Engineer: The target is a transcriptional regulator from Streptomyces, possibly just one domain of it: MSTEGHALEVDDVVHQRTRLSILSLLNEVGSAEFTYVRDTLDLTDGNLGRHVEVLTGRGLVTCERRPALGGRTRMWVTITREGRAAFGAEIEALRRLVQRYDAPRG

The starting binder is a nanobody, numbered sequentially along its chain: QVQLQESGGGLVQPGGSLRLSCIASGRTSSLFDMGWFRQVPGKERTFVSGIDGIDDSTYYVNSVKGRFTISRDRAKNTVYLQMNSLKPEDTAVYYCAAQGFVGPTIYWGQGTQVTVSS

Backbone model:
């Protein structure tokens, strides 16, 4: 009986729908410009900004303003090593949950 | 991923004009900031002009304002630099650059020589 493993041990910061999506995108690409992240995930500036602030506060992403080739300053969001590890832990927890309920009814 | 090919450089007299072109190929369906840089031998590459990947706003270093014009044809994946009233101090290798919004990579062309000399 695996009832002790039934509790989903996730980090609430990472597990939140929007923040998980941000980390998933950044884990794949490493770094992305703020408006690209916003548009890819269909968010507003304010919503994305709040979530990025939370992730930054936990050291899971970093933000940097860089001058663009077109002269405009752009905000870049980059996943950290800690962010990749936290995302990986979330995926592993979800994998264990799915495997429990993905077993055939046979 | 993205390759950039400059053309249009050459030798011109002071006060003359040249038009540089930069054709992008590869994964060009994404938005890109694009720009022109120039380099004199023994010195660092410096910004000349840029065009914003989202709204096509244009930017220039002060020494070329009023003389150079950057433009973009998105259908042809091409950026242009119209250079008028050229001066000997404009002599340099001109590089096209592109930067997408994903990953830190700046893509560079091979460069095209512009020489302003009598």
């Amino acid at each position: 009986m695996s009832t002790e493993g039934h509790a989903l041990e996730v980090d609430d910061v990472v597990h939140q729908r929007t923040r998980l999506s941000i980390l998933s995108l950044l884990n794949e690409v490493g770094s992305a410009e703020f408006t690209y992240v916003r548009d890819t995930l269909d968010l507003t500036d304010g919503n994305l900004g709040r979530h990025v602030e939370v992730l930054t506060g936990r050291g899971l992403v970093t933000c940097e303003r860089r001058p663009a080739l077109g002269g405009r300053t752009r905000m870049w969001v980059t996943i950290t090593r800690e962010g990749r590890a936290a995302f990986g832990a979330e995926i592993e927890a979800l994998r264990r949950l799915v495997q429990r309920y993905d077993a055939p009814r046979g | 991923q993205v390759q950039l090919q400059e053309s249009g450089g050459g030798l011109v007299q002071p006060g003359g004009s040249l038009r540089l072109s930069c054709i992008a190929s590869g994964r060009t369906s994404s938005l890109f900031d694009m720009g022109w840089f120039r380099q004199v031998p023994g010195k660092e590459r410096t910004f000349v002009s840029g065009i914003d990947g989202i709204d096509d706003s244009t930017y220039y270093v002060n020494s070329v304002k009023g003389r150079f014009t950057i433009s973009r044809d998105r259908a042809k994946n091409t950026v242009y630099l119209q250079m008028n009233s050229l001066k000997p101090e404009d002599t340099a290798v001109y590089y096209c650059a592109a930067q997408g919004f994903v990953g830190p990579t700046i893509y560079w062309g091979q460069g095209t020589q512009v020489t302003v000399s009598s």

Where do they meet?

Analyst: The site spans the target's helical residues V29, T35 and Y36, strand residues including S31, E33, R72 and R74, and a loop bearing L69 and G70. The nanobody's CDR3 makes backbone hydrogen bonds to S31 and E33, aspartates from CDR1 and CDR2 pair with the arginines, and several side chains gather around L69. All structures and binding effects here are computed estimates, untested by experiment.

Engineer: With that design as the baseline, what does D52N/V102T do?

Analyst: This variant is expected to be a much weaker binder. In the baseline, the nanobody's D52 in CDR2 forms salt bridges with the target's R72 and R74, while V102 in CDR3 rests against V29 and Y36. Asparagine removes the charge, and threonine puts a hydroxyl into a hydrophobic contact. Either could be costly, but the variant has no reliable modeled placement to inspect.

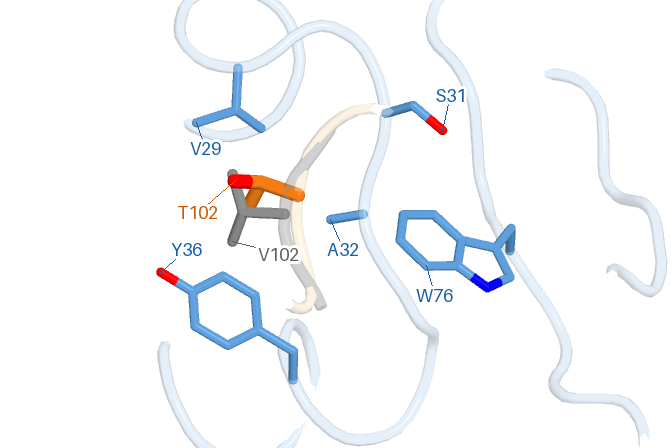
V102T near the target's V29 and Y36, with the old side chain gray, the new one orange and target residues blue. These views use one predicted model apiece and draw its polar contacts as dashes; only those that persist from model to model count as bonds in the text.

Engineer: What about D52L/G103S?

Analyst: It too is expected to be a much weaker binder, with no dependable pose. Leucine cannot pair with the target's arginines as D52 does. Serine adds a side chain at CDR3's G103, whose backbone hydrogen-bonds to the target's S31. The two effects cannot be separated.

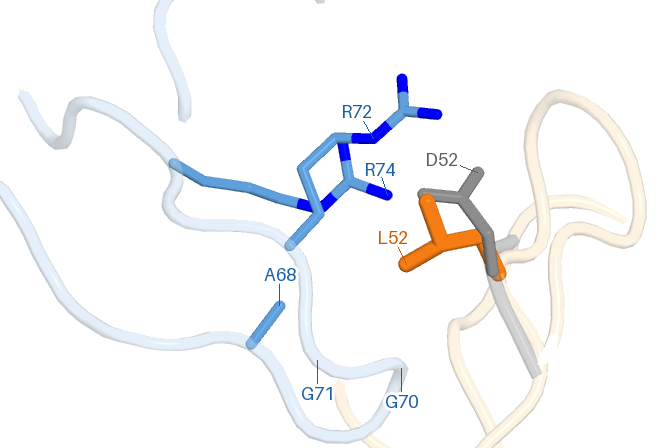
D52L near the target's R72 and R74, with the variant laid onto the baseline's pose.

Engineer: And G103T alone?

Analyst: That is expected to be a weaker binder. The backbone hydrogen bond to the target's S31 disappears, and threonine only grazes S31 and W76. The nanobody's F47 and P104 gain contacts with G70 and W76 respectively, apparently without compensating. Glycine's small size or conformational freedom probably lets the two backbones meet.

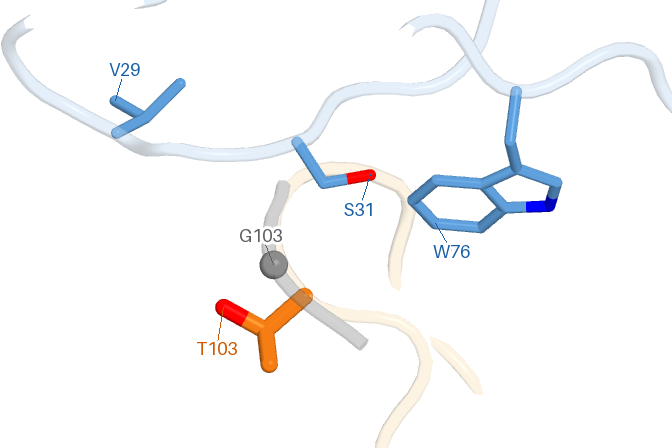
G103T beside the target's V29, S31 and W76.

Engineer: How does V102N/G103E fare?

Analyst: The expectation is a much weaker binder. Its position on the target is uncertain, so I can only reason from the baseline. A polar amide replaces the valine lying against the target's V29 and Y36, and a long, charged side chain replaces the glycine bonded to S31. Both could disturb this stretch of CDR3.

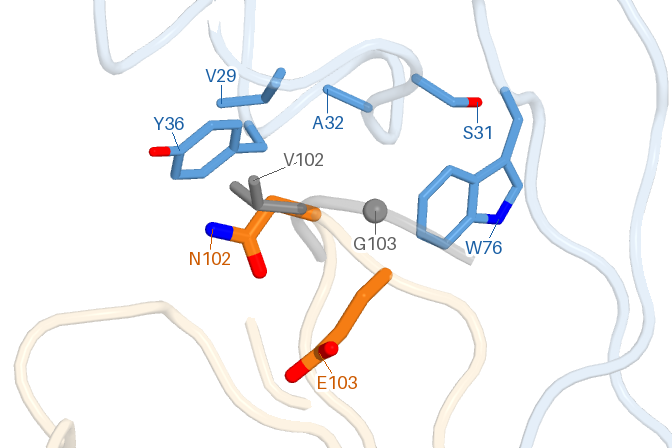
V102N/G103E near the target's V29, S31 and Y36.

Engineer: What happens with F101L/G103F, both in CDR3?

Analyst: They are expected to make a weaker binder. The nanobody's F101 lies against the target's E33, Y36 and R74, and its backbone bonds to E33. Leucine keeps all this except the Y36 contact. F103 loses the S31 bond and merely brushes V29 and W76. Elsewhere, the nanobody's D55 loses its salt bridge to R72, Y59 trades G70 for R72, and the F47 and P104 contacts seen with G103T return. The missing S31 bond is a plausible cause, though leucine may contribute.

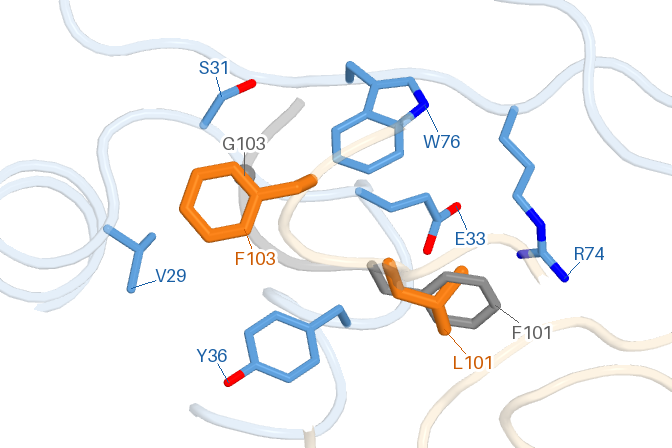
F101L/G103F among the target's S31, E33, Y36, R74 and W76.

Engineer: What is the prediction for D33E/G103P?

Analyst: A much weaker binder is expected, and its docking is unresolved. The nanobody's D33, in CDR1, touches the target's L69 and forms a salt bridge with R74. Glutamate keeps the charge but carries it farther out, which may spoil the geometry. Proline restricts the backbone at 103 and has no amide hydrogen to donate, so it is also suspect.

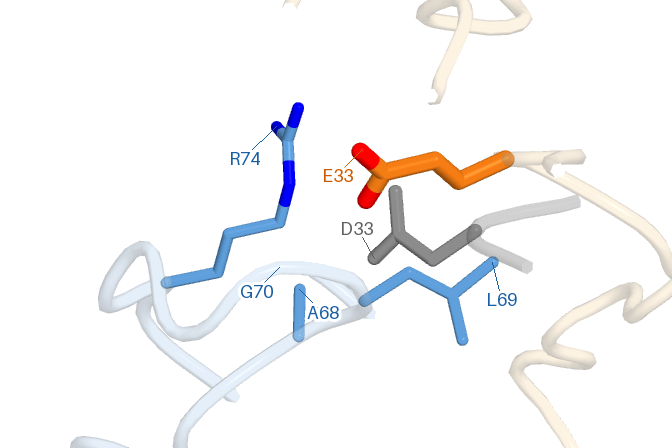
The nanobody's D33E near the target's L69 and R74.

Engineer: Does S57T in CDR2 make a difference?

Analyst: It is expected to bind about as strongly as the baseline, which stays unchanged. Serine and threonine both make only glancing contact with the target's R72, so the extra methyl group seems to have little to do.

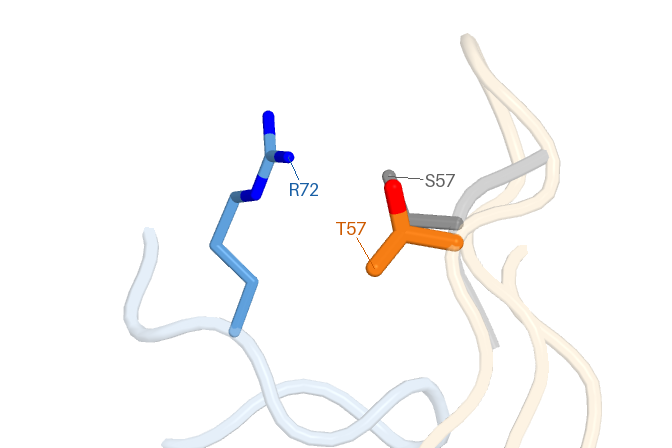
S57T beside the target's R72.

Engineer: And F101M?

Analyst: Predicted binding is essentially unchanged, and the baseline keeps phenylalanine. Methionine preserves the backbone bond to the target's E33 and the contacts with E33, Y36 and R74. An aromatic ring therefore appears optional here, since a flexible hydrophobic chain can cover the same residues.

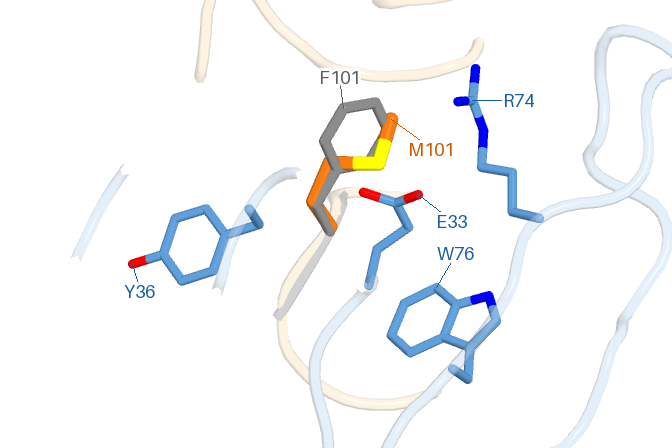
F101M against the target's E33, Y36 and R74.

Engineer: What comes of Q99W/F101N?

Analyst: This pair is expected to give a much weaker binder, with no trustworthy model of the complex. CDR3's Q99 sits against the target's L69, where tryptophan may be too bulky. Asparagine at 101 is short and polar, and would probably cover Y36 and R74 less well than phenylalanine or methionine.

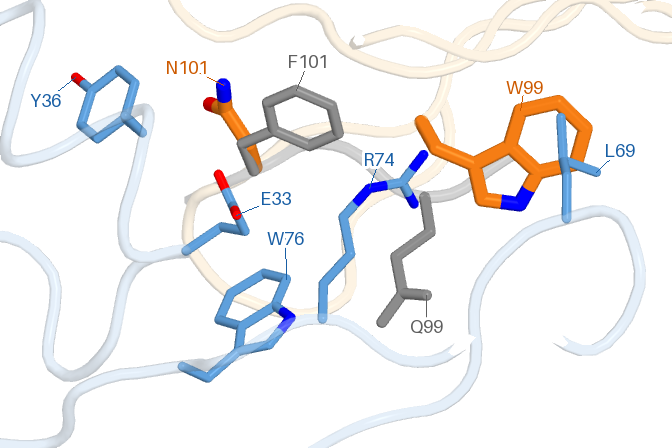
Q99W/F101N near the target's E33, Y36, L69 and R74.

Engineer: What about G50H in CDR2?

Analyst: That variant is expected to be a weaker binder. Glycine only skims the target's L69 and G70, whereas histidine presses against L69. However, the nanobody's D52 and D55 both lose their salt bridges to R72, and G70 contacts F47 instead of Y59. The added bulk seems to shift the target's loop at the expense of nearby charge pairing.

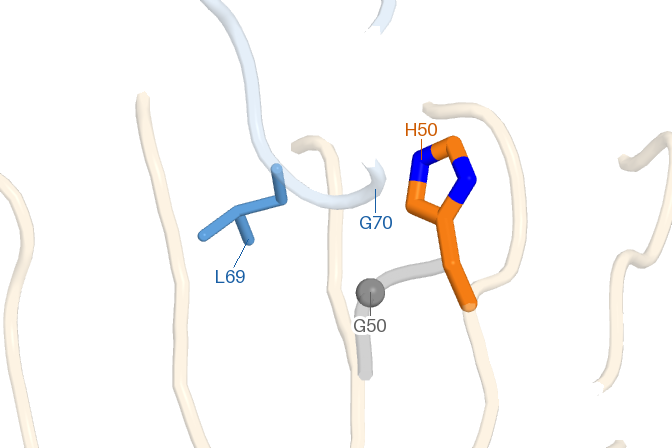
G50H next to the target's L69 and G70.

Engineer: How does I54F, also in CDR2, compare?

Analyst: It is expected to be a stronger binder, and it becomes the baseline. Isoleucine hardly reaches the target's T35 and R74, while phenylalanine settles against T35, Y36 and R74. A flat ring suits both a neighboring tyrosine and the face of an arginine, which probably explains the gain. The nanobody's F47 also picks up G70. D55 loses its bridge to R72, so that pairing appears dispensable.

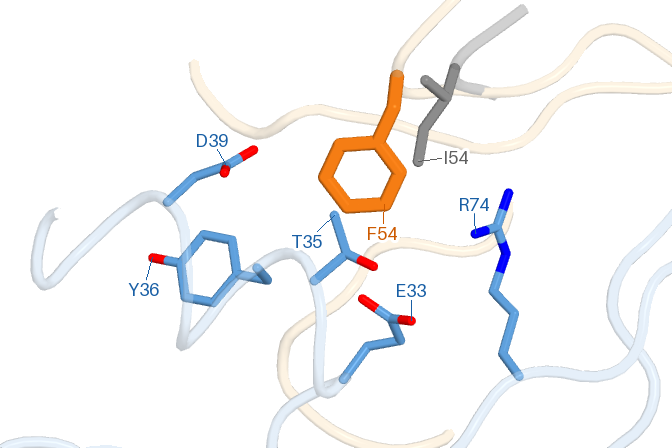
I54F beside the target's T35, Y36 and R74.

Engineer: With F54 in place, what does D33E/D55E do?

Analyst: The result is expected to be a much weaker binder, without a credible pose. Both mutations lengthen an acidic side chain on the nanobody. D55 now has only marginal contact with the target's R72, whereas D33 forms a salt bridge with R74. That makes position 33 the likelier source of trouble, though D33E is not isolated.

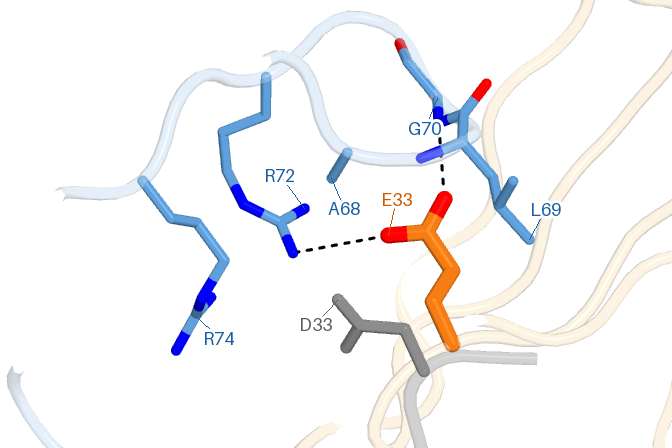
The nanobody's D33E near the target's L69, R72 and R74.

Engineer: And G53E/F54Y in CDR2?

Analyst: It is expected to be a weaker binder. Glutamate at 53, like glycine, scarcely meets the target's R74. Tyrosine keeps the T35 and R74 contacts and hydrogen-bonds to the target's E33 and the backbone of Y36, but no longer stacks against Y36. The nanobody's Q99 gains a bond to the L69 backbone, while I106 loses its L69 contact. Perhaps the new hydrogen bonds fail to repay the lost hydrophobic contact, or position 53 needs glycine's flexibility.

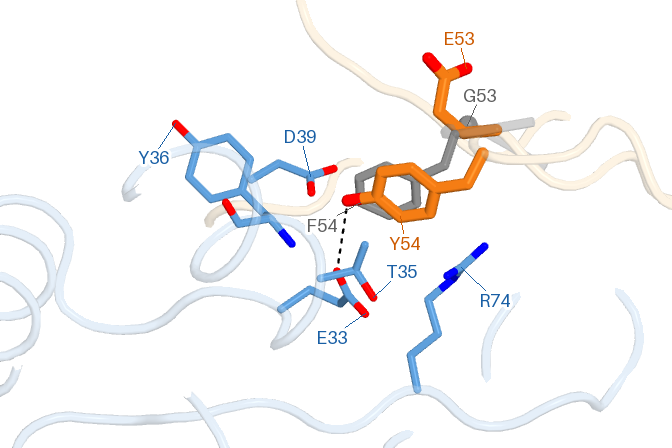
G53E/F54Y near the target's E33, T35, Y36 and R74.

Engineer: What is the outlook for A98T/V102D in CDR3?

Analyst: Here a much weaker binder is expected, and no placement is convincing. The nanobody's A98 lightly touches the target's L69, and threonine adds a branch there. Aspartate puts a charge where V102 meets V29 and Y36. Every polar replacement at 102 fares badly, consistent with a hydrophobic preference, though each comes with another mutation.

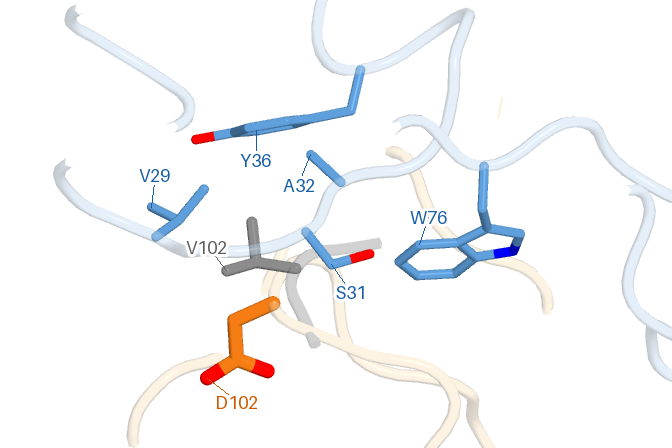
V102D near the target's V29 and Y36.

Engineer: What about G35N in CDR1 together with P104D in CDR3?

Analyst: This variant is expected to be a stronger binder, and both mutations join the baseline. Their own contacts do not explain it: position 35 stays at the fringe of the target's L69, and 104 at the fringe of R66, with no salt bridge. Elsewhere, the nanobody's Q99 gains contact with A68 and a hydrogen bond to the L69 backbone, while D33 and A97 lose contact with L69. The target's loop may be seated better, but neither mutation can take the credit alone.

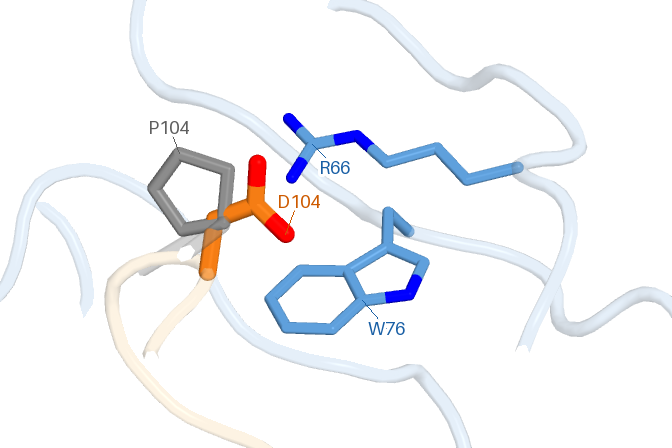
P104D near the target's R66 and W76.

Engineer: How does D33A/F101W do against that baseline?

Analyst: It is expected to be a much weaker binder, and its pose cannot be pinned down. The nanobody's D33 now bridges to both R72 and R74 on the target, which alanine cannot do. Tryptophan may also crowd the space that F101 fills among the target's E33, Y36 and R74.

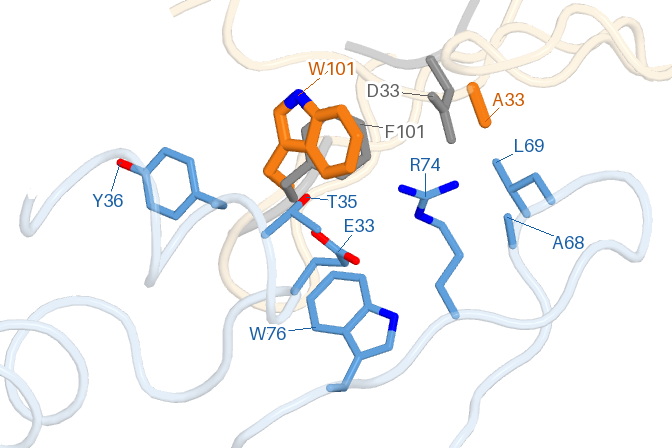
D33A/F101W near the target's E33, Y36, L69 and R74.

Engineer: Which design comes out best overall?

Analyst: The one carrying G35N/I54F/P104D, which is expected to be a much stronger binder than the start and has a confidently modeled interface. Its sequence is: QVQLQESGGGLVQPGGSLRLSCIASGRTSSLFDMNWFRQVPGKERTFVSGIDGFDDSTYYVNSVKGRFTISRDRAKNTVYLQMNSLKPEDTAVYYCAAQGFVGDTIYWGQGTQVTVSS

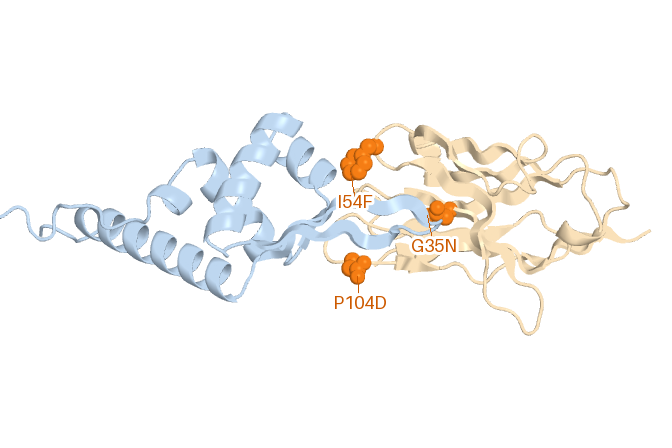
The whole final complex, with the target pale blue, the binder pale orange and side chains that differ from the start shown as orange spheres.

Engineer: So what does this target want from a binder?

Analyst: The predictions favor aspartates at nanobody positions 33 and 52 facing the target's R72 and R74, with Y59 also bonding to R72. They favor phenylalanine at 54 and phenylalanine or methionine at 101, covering the target's E33, Y36 and R74. Valine at 102 suits V29 and Y36, and glycine at 103 preserves the backbone bond to S31. Around the target's L69 and G70, the nanobody's F37, F47, Q99 and I106 supply the contacts, and N35 and D104 are favored as a pair.

They argue against a side chain at 103 or bulk at 50. Shifting or removing the charges at 33 and 52, and placing polar residues at 101 or 102, also look unfavorable, although that evidence comes only from paired mutations.